# Designing a minibinder against an SRPBCC family protein

Our target is an SRPBCC family protein, or possibly one domain of it: MGIMTNWPVAELNSVQRLRALAAGVSGAIVLERVVDAGVDDVWAILADFEHGFTMVQPDMRSVEIEARDGDSVTLVARSHYGMRARLRGIARPGYCWLQSRFLVIAMAAAPEPGGGTRVALTGGVRVPGRAAIVPVGVRRELRVSLDRLEGLLGT

Our starting minibinder: DKKILKKIINQLAKVLEAIKELNPDPFIGVKDTFISYLKLQYAKTEEPTEEQKKTIKVAKKLMKKFKKMSDEEISKYVEEKYKELNQ

Predicted complex (target, then binder):
């Protein structure tokens, strides 16, 4: 039985929630892949912001957790090119949405009905004054992230 | 059906709160998010029960309505309907 009444999370899984919110971001691309690992193993990598998450993202030298209060998180990410971004957002089991003025990084994981875990990623660079992600290799970067995630799971 | 509408409006109000929580600027569009949510939640059932058929009909009617409205009009509509249906 057990249908939860605590909405908004109760009726969509994390991947579906990411799809819905990303649809409201002009220009956003969501890339999905079913990986051969349990959702807890997948999320342990993705939610490990200072290590696993950093290893998955194509252009991150380091990530520091600046603040965490319940589901709310603030991270400071540094690129290999010396750029720094303060990312704020929500991190819950199987779901994370982070943004700054210029960046969106969001990810979700949910069990796939036929087996494995469906992982969904979206992200990109946002131009000030436009409510849209600029498609500067975003799909390729998301593909690299998924490849890295699978590599870490395969070890 | 007011019971079905109440359920859907309560869900949309929670989605609206989630958008506002994430958006210090107008970053996430309410209209496209709501339409995507309604499609994901209600549109894919192969053998719907009679209650599910009614819910799908109400959801489709709302999607048609929202397509003709701005983000601000949709937000106001959902907030006002939420207050009305939860008195």
């Amino acid at each position: 039985m057990g249908i939860m009444t605590n909405w908004p999370v109760a009726e969509l899984n994390s991947v579906q929630r990411l799809r819905a919110l990303a649809a409201g971001v002009s220009g956003a691309i969501v890339l999905e892949r079913v990986v051969d690992a349990g959702v807890d193993d997948v999320w342990a990598i993705l939610a490990d912001f200072e290590h696993g998450f950093t290893m998955v993202q194509p252009d991150m030298r380091s990530v520091e957790i600046e603040a965490r209060d319940g589901d709310s998180v603030t991270l400071v990410a540094r690129s290999h090119y010396g750029m720094r971004a303060r990312l704020r957002g929500i991190a819950r089991p199987g779901y994370c949405w982070l943004q700054s003025r210029f960046l969106v990084i969001a990810m979700a994981a949910a069990p796939e009905p036929g087996g494995g875990t469906r992982v969904a990623l979206t992200g990109g660079v946002r131009v000030p004054g436009r409510a849209a992600i600029v498609p500067v290799g975003v799909r390729r970067e998301l593909r690299v992230s998924l490849d890295r995630l699978e590599g870490l799971l395969g070890t | 059906d007011k019971k079905i509408l109440k359920k859907i409006i309560n869900q949309l109000a929670k989605v609206l709160e989630a958008i506002k929580e994430l958006n210090p600027d107008p970053f996430i569009g309410v209209k496209d998010t709501f339409i995507s949510y309604l499609k994901l939640q209600y549109a894919k059932t192969e053998e719907p029960t009679e209650e599910q058929k009614k819910t799908i009909k109400v959801a489709k009617k709302l999607m048609k309505k929202f397509k003709k409205m701005s983000d601000e009009e949709i937000s106001k509509y959902v907030e006002e309907k939420y207050k009305e249906l939860n008195q």

Every structure and every effect on binding that follows comes from computation, not from experiment.

## The binder's first two helices and the loop between them

We begin with two mutations, L22V and Y37T. Once they are made, the predicted interaction with the target is strengthened. In the binder's first helix, Leu22 rests against target Trp97. The smaller valine keeps that contact, adds target Ile90, and forms a backbone hydrogen bond to target Gln99. In the second helix, Thr37 meets target Leu12 just as the tyrosine does. We cannot divide the credit here, and both mutations go forward in the parent sequence, our best design so far.

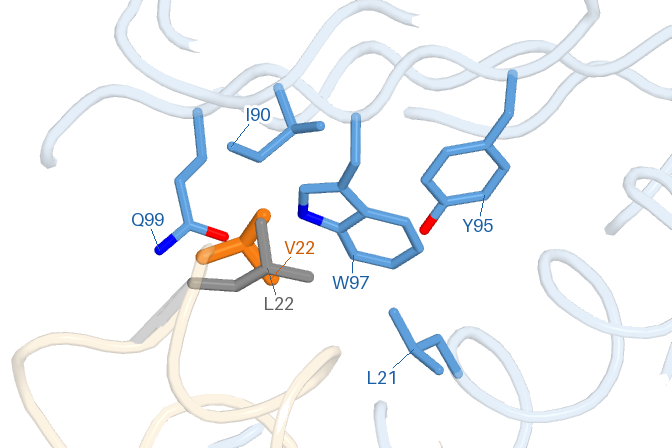
L22V near target Ile90, Trp97 and Gln99, with the old side chain in gray, the new one in orange and target residues in blue. These views use one predicted model apiece and draw its polar contacts as dashes; the text follows the consensus of the predictions, so the two can differ.

Next, in the loop, the I28M variant is predicted to bind worse than the parent sequence. Binder Ile28 touches target Leu21, Gly24 and Trp97. Methionine trades Leu21 for target Val25, and binder Ile19 loses Leu21 too. A compact, branched side chain may fit this hydrophobic patch better.

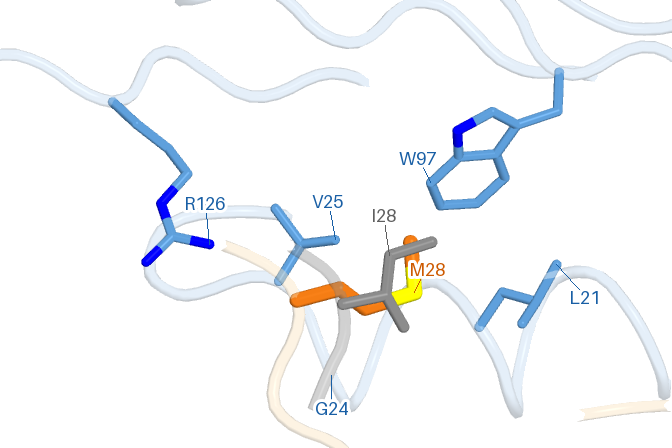
I28M among target Leu21, Gly24, Val25 and Trp97.

With D25G and L40R in place, the binder is expected to fall far short of the parent sequence. Glycine removes the loop's salt bridge to target Arg126, while the new arginine in the second helix gives up target Leu12 and only grazes target Ala23. The binder shifts, losing backbone hydrogen bonds along the target's helix. Either mutation could be responsible.

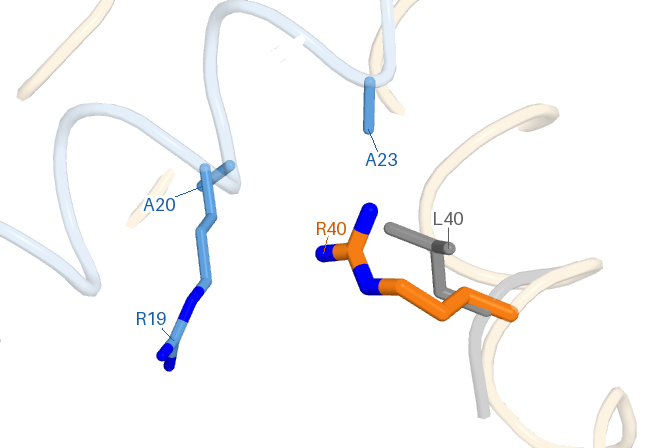
L40R near target Arg19, Ala20 and Ala23, with the old binder laid onto the new pose.

The L40I candidate is built from the same parent sequence, and it is the stronger predicted binder. Where leucine touches target Leu12, isoleucine lies against target Gln16, Arg19 and Ala20. Branching closer to the backbone may suit the surface of that helix. Binder Lys7 and Tyr42 also gain contacts with target Val9 and Pro8, respectively. L40I is carried forward.

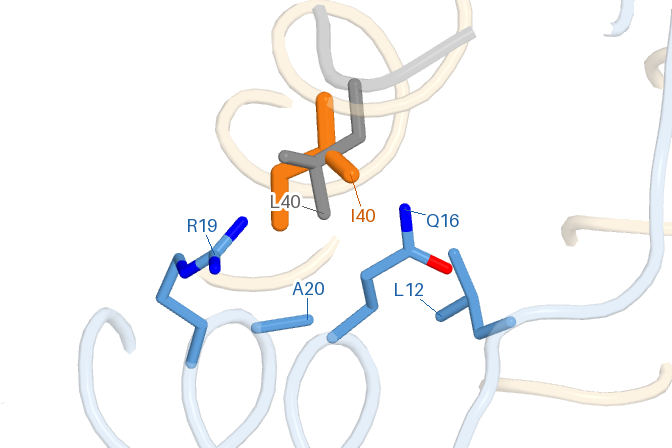
L40I beside target Leu12, Gln16, Arg19 and Ala20.

Once D32Q is made, also in the second helix, the modelled interaction is strengthened again. Both side chains merely brush target Ala23 and Gly24, so local contacts do not explain the gain. Elsewhere, binder Phe27 reaches target Arg130 and Ala131, and binder Gln41 moves its hydrogen bond from the backbone of target Ala10 to that of Val9. D32Q joins the parent sequence.

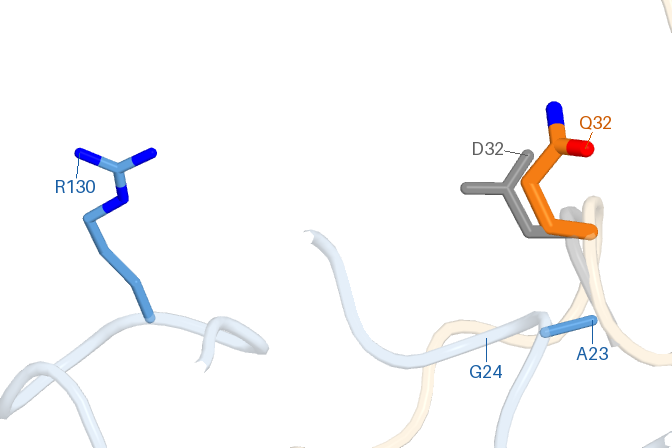
D32Q with target Ala23, Gly24 and Arg130.

## Around the target's Trp97 and Trp7

The V22L variant, which restores the starting leucine, is computed to bind far worse. Here valine touches only target Trp97, whereas leucine also reaches target Leu21 and Ile90. But binder Ile19 loses its own contact with Leu21, so the larger residue may disturb its neighbor's fit. This single reversal supports valine in its own right, and shows that touching more of the target need not help.

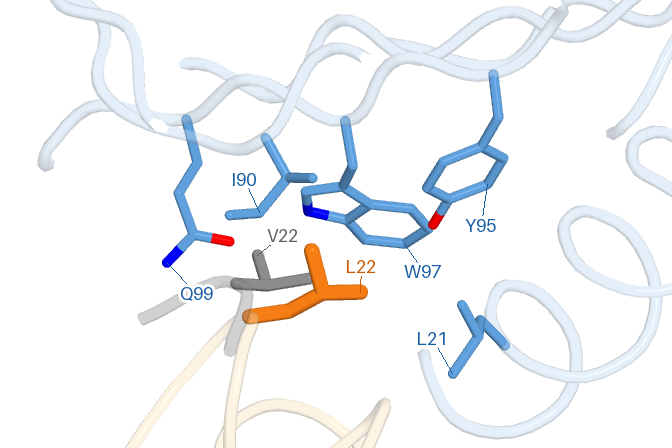
V22L among target Leu21, Ile90 and Trp97.

With Q52M in the third helix, the binder underperforms the parent sequence in the prediction. Glutamine and methionine both lie against target Trp7, so that contact offers no explanation. Binder Gln41 does stop nestling against target Val9, which may contribute.

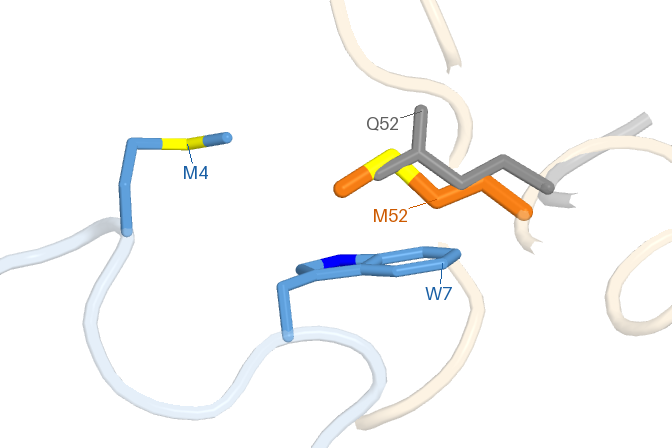
Q52M near target Met4 and Trp7.

Our next candidate adds V22Q and T33V to the parent sequence, and its predicted binding is much weaker. Binder Gln22 keeps target Trp97, adds target Ile90 and hydrogen bonds to target Tyr95, but it brings a polar amide into a largely hydrophobic patch. In the second helix, Val33 still touches target Ala20 and Leu21, yet lacks the hydroxyl with which threonine bonds to the backbone of target Ala20 and Gly24. Both are plausible costs, and we cannot separate them.

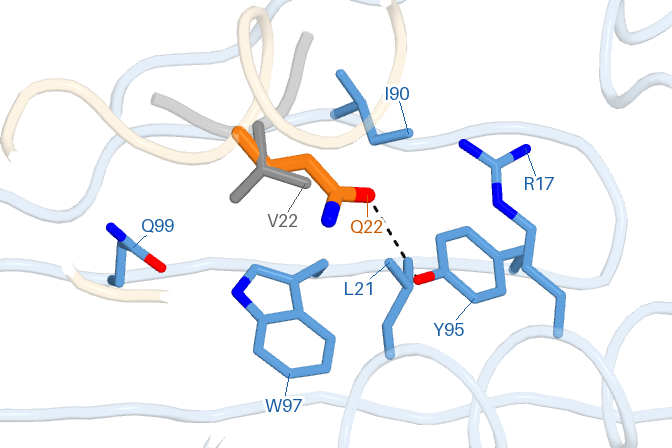
V22Q beside target Ile90, Tyr95 and Trp97.

Once Q41Y is made, the computed interaction is severely undermined. At the end of the binder's second helix, Gln41 hydrogen bonds to the backbone of target Val9 and sits against both Val9 and Leu12. Tyrosine exchanges all this for contact with target Pro8, and binder Ile40 loses target Arg19 and Ala20. The bulky ring seems unable to stand in for the amide.

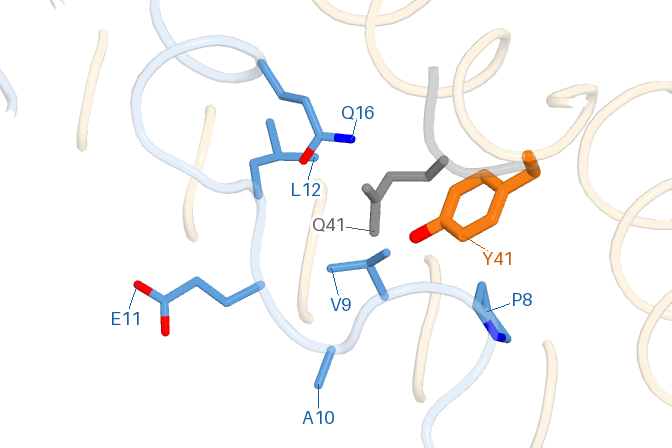
Q41Y alongside target Pro8, Val9 and Leu12.

## The first helix and its adjoining loop

The E21Y variant probably binds far worse, going by the prediction. In the parent sequence, Glu21 of the first helix leans on target Ile90 and forms a salt bridge with target Arg92. Tyrosine cannot supply that charge, which may explain the loss. However, this candidate cannot be placed reliably on the target, so its new contacts are uncertain.

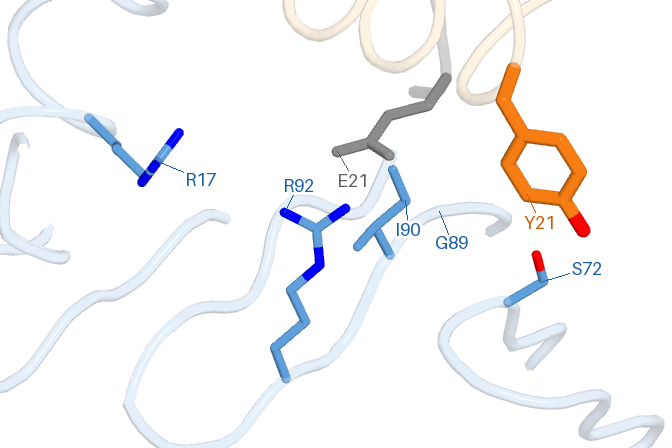
E21Y with target Arg17, Ile90 and Arg92.

With G29D in the loop, the binder is predicted to trail the parent sequence by a wide margin. The backbone hydrogen bond to target Gly24 survives, and aspartate now also presses against that residue. Meanwhile binder Thr33, Thr37 and Ile40 lose target Leu21, Leu12 and Gln16, respectively. Where the backbones come this close, a side chain may unsettle the helix that follows.

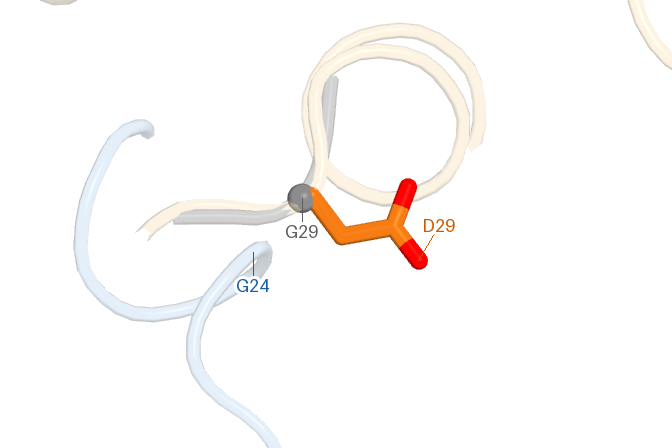
G29D next to target Gly24.

Built from the parent sequence, the K14I candidate is by far the weaker modelled binder. In the first helix, Lys14 forms a salt bridge with target Glu11, whereas isoleucine touches target Ala10 and Leu12. The binder moves, and its Thr33 loses target Ala20 and Leu21. The charge pair may help hold the binder in register.

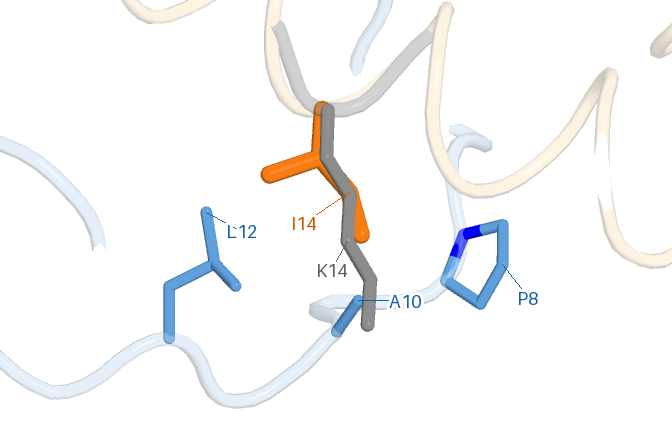
K14I near target Pro8, Ala10 and Leu12, with the old binder superimposed on the new pose.

Once N23Y is made, the expected interaction is greatly weakened. Binder Asn23, in the loop, only skims target Gln99, and tyrosine finds no lasting partner. The cost may be indirect, since binder Ile19 loses target Leu21 and binder Phe27 loses target Arg130 and Ala131.

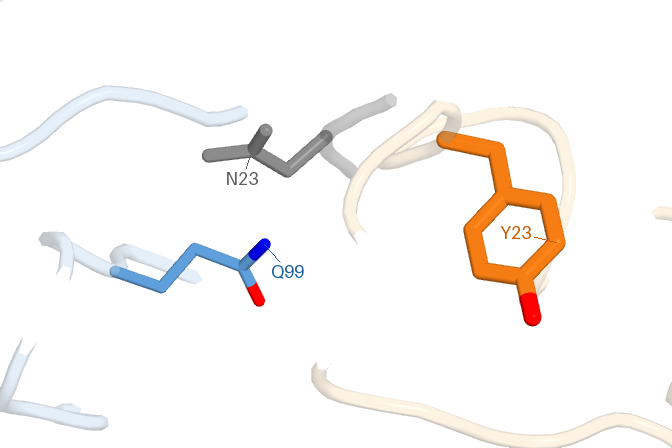
N23Y with target Gln99.

The variant carrying K7R and G29Y is predicted to bind much worse. In the first helix, Lys7 has no stable target contact, and arginine scarcely reaches target Pro8 and Val9. Binder Tyr29 keeps glycine's backbone bond to target Gly24 and touches target Ala131. However, binder Phe27 loses target Arg130 and Ala131, and binder Asp25 loses its salt bridge. Crowding of the loop would agree with G29D, though this pair does not isolate the tyrosine.

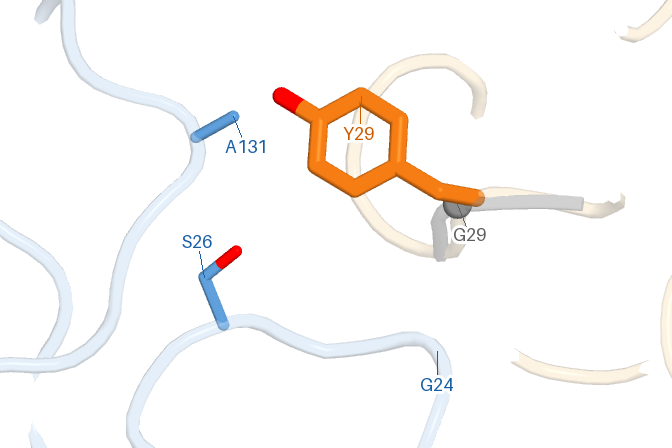
G29Y near target Gly24, Ser26 and Ala131.

With A18S in the first helix, the binder roughly matches the parent sequence in predicted binding. Alanine rests on target Arg17, while serine hydrogen bonds to it. Elsewhere, binder Phe27 trades target Arg130 and Ala131 for Gln99, and binder Tyr42 gains target Trp7. These changes may cancel out, and the parent sequence keeps its alanine.

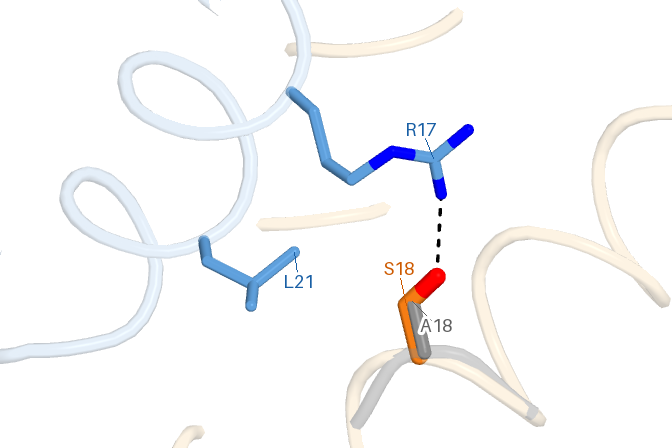
A18S beside target Arg17 and Leu21.

## The loop at binder Phe27

The F27S candidate comes from that same parent sequence, and it is computed to be a much weaker binder. Phenylalanine spans target Val25, Val104, Arg126, Arg130 and Ala131, whereas serine just brushes Arg126. The pose changes and binder Asp25 loses its salt bridge, suggesting that the ring anchors the loop.

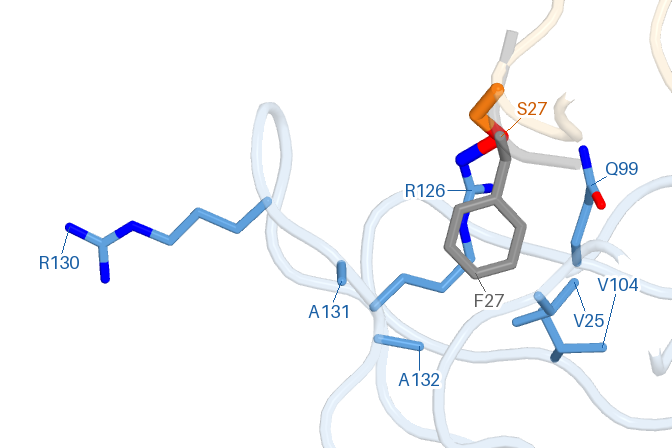
F27S among target Val25, Val104, Arg126, Arg130 and Ala131.

Once F27P is made, the predicted interaction is sharply undermined. Proline retains none of phenylalanine's contacts. The binder shifts again, and although its Pro26 gains a backbone hydrogen bond to target Gln99, its Asp25 parts from target Arg126. Proline is nonpolar, but is probably too short and restrictive here.

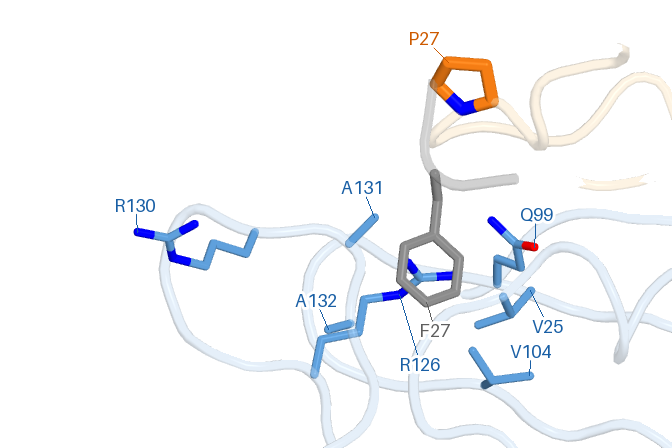
F27P with target Val25, Gln99, Val104 and Arg126.

The variant with F27N and T33V is expected to bind worse. Binder Asn27 only grazes target Gly24 and Arg126, binder Val33 again lacks threonine's hydrogen bonds, and binder Ile28 loses target Leu21 and Trp97. We cannot apportion the loss, and the contacts do not explain why it is milder than with F27S or F27P.

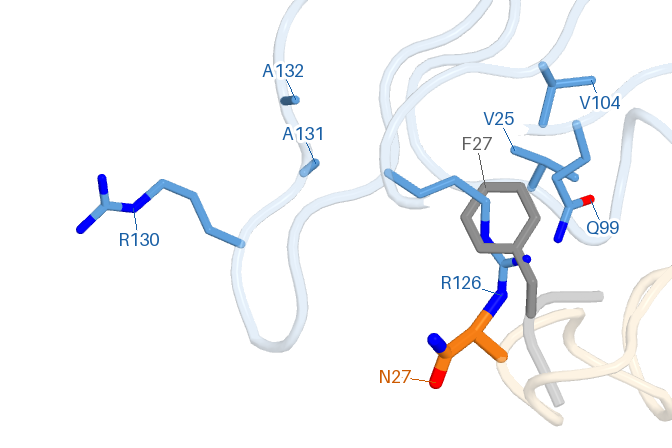
F27N near target Val25, Val104 and Arg126.

## The whole interface

Our best design carries L22V, D32Q, Y37T and L40I, and is predicted to bind far better than the start, with a confidently modelled interface.

Its sequence: DKKILKKIINQLAKVLEAIKEVNPDPFIGVKQTFISTLKIQYAKTEEPTEEQKKTIKVAKKLMKKFKKMSDEEISKYVEEKYKELNQ

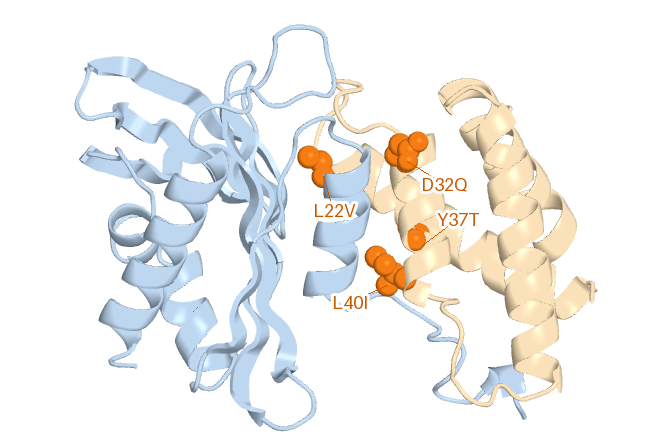
The final complex, with the target in pale blue, the binder in pale orange and the side chains that differ from the start as orange spheres.

So what does this target want? In the binder's loop, the predictions favor a large hydrophobic ring at Phe27, a branched Ile28, and Gly29 lying close to the target backbone. In the binder's helices, they favor side chains that branch near the backbone: Val22 against target Trp97, and Ile40 along the target's helix.

Around that core, they favor keeping the charge pairs of binder Lys14 with target Glu11 and binder Glu21 with target Arg92, along with glutamines at binder positions 32, 41 and 52. The binder's Asp25 salt bridge, Thr33 hydroxyl and Thr37 also belong to the favored design, though none is tested alone. Binder position 18 accepts alanine or serine.

The predictions argue against adding bulk at binder positions 22, 23, 29 and 41, shrinking the ring at 27, and trading a well-placed polar partner for hydrophobic contact.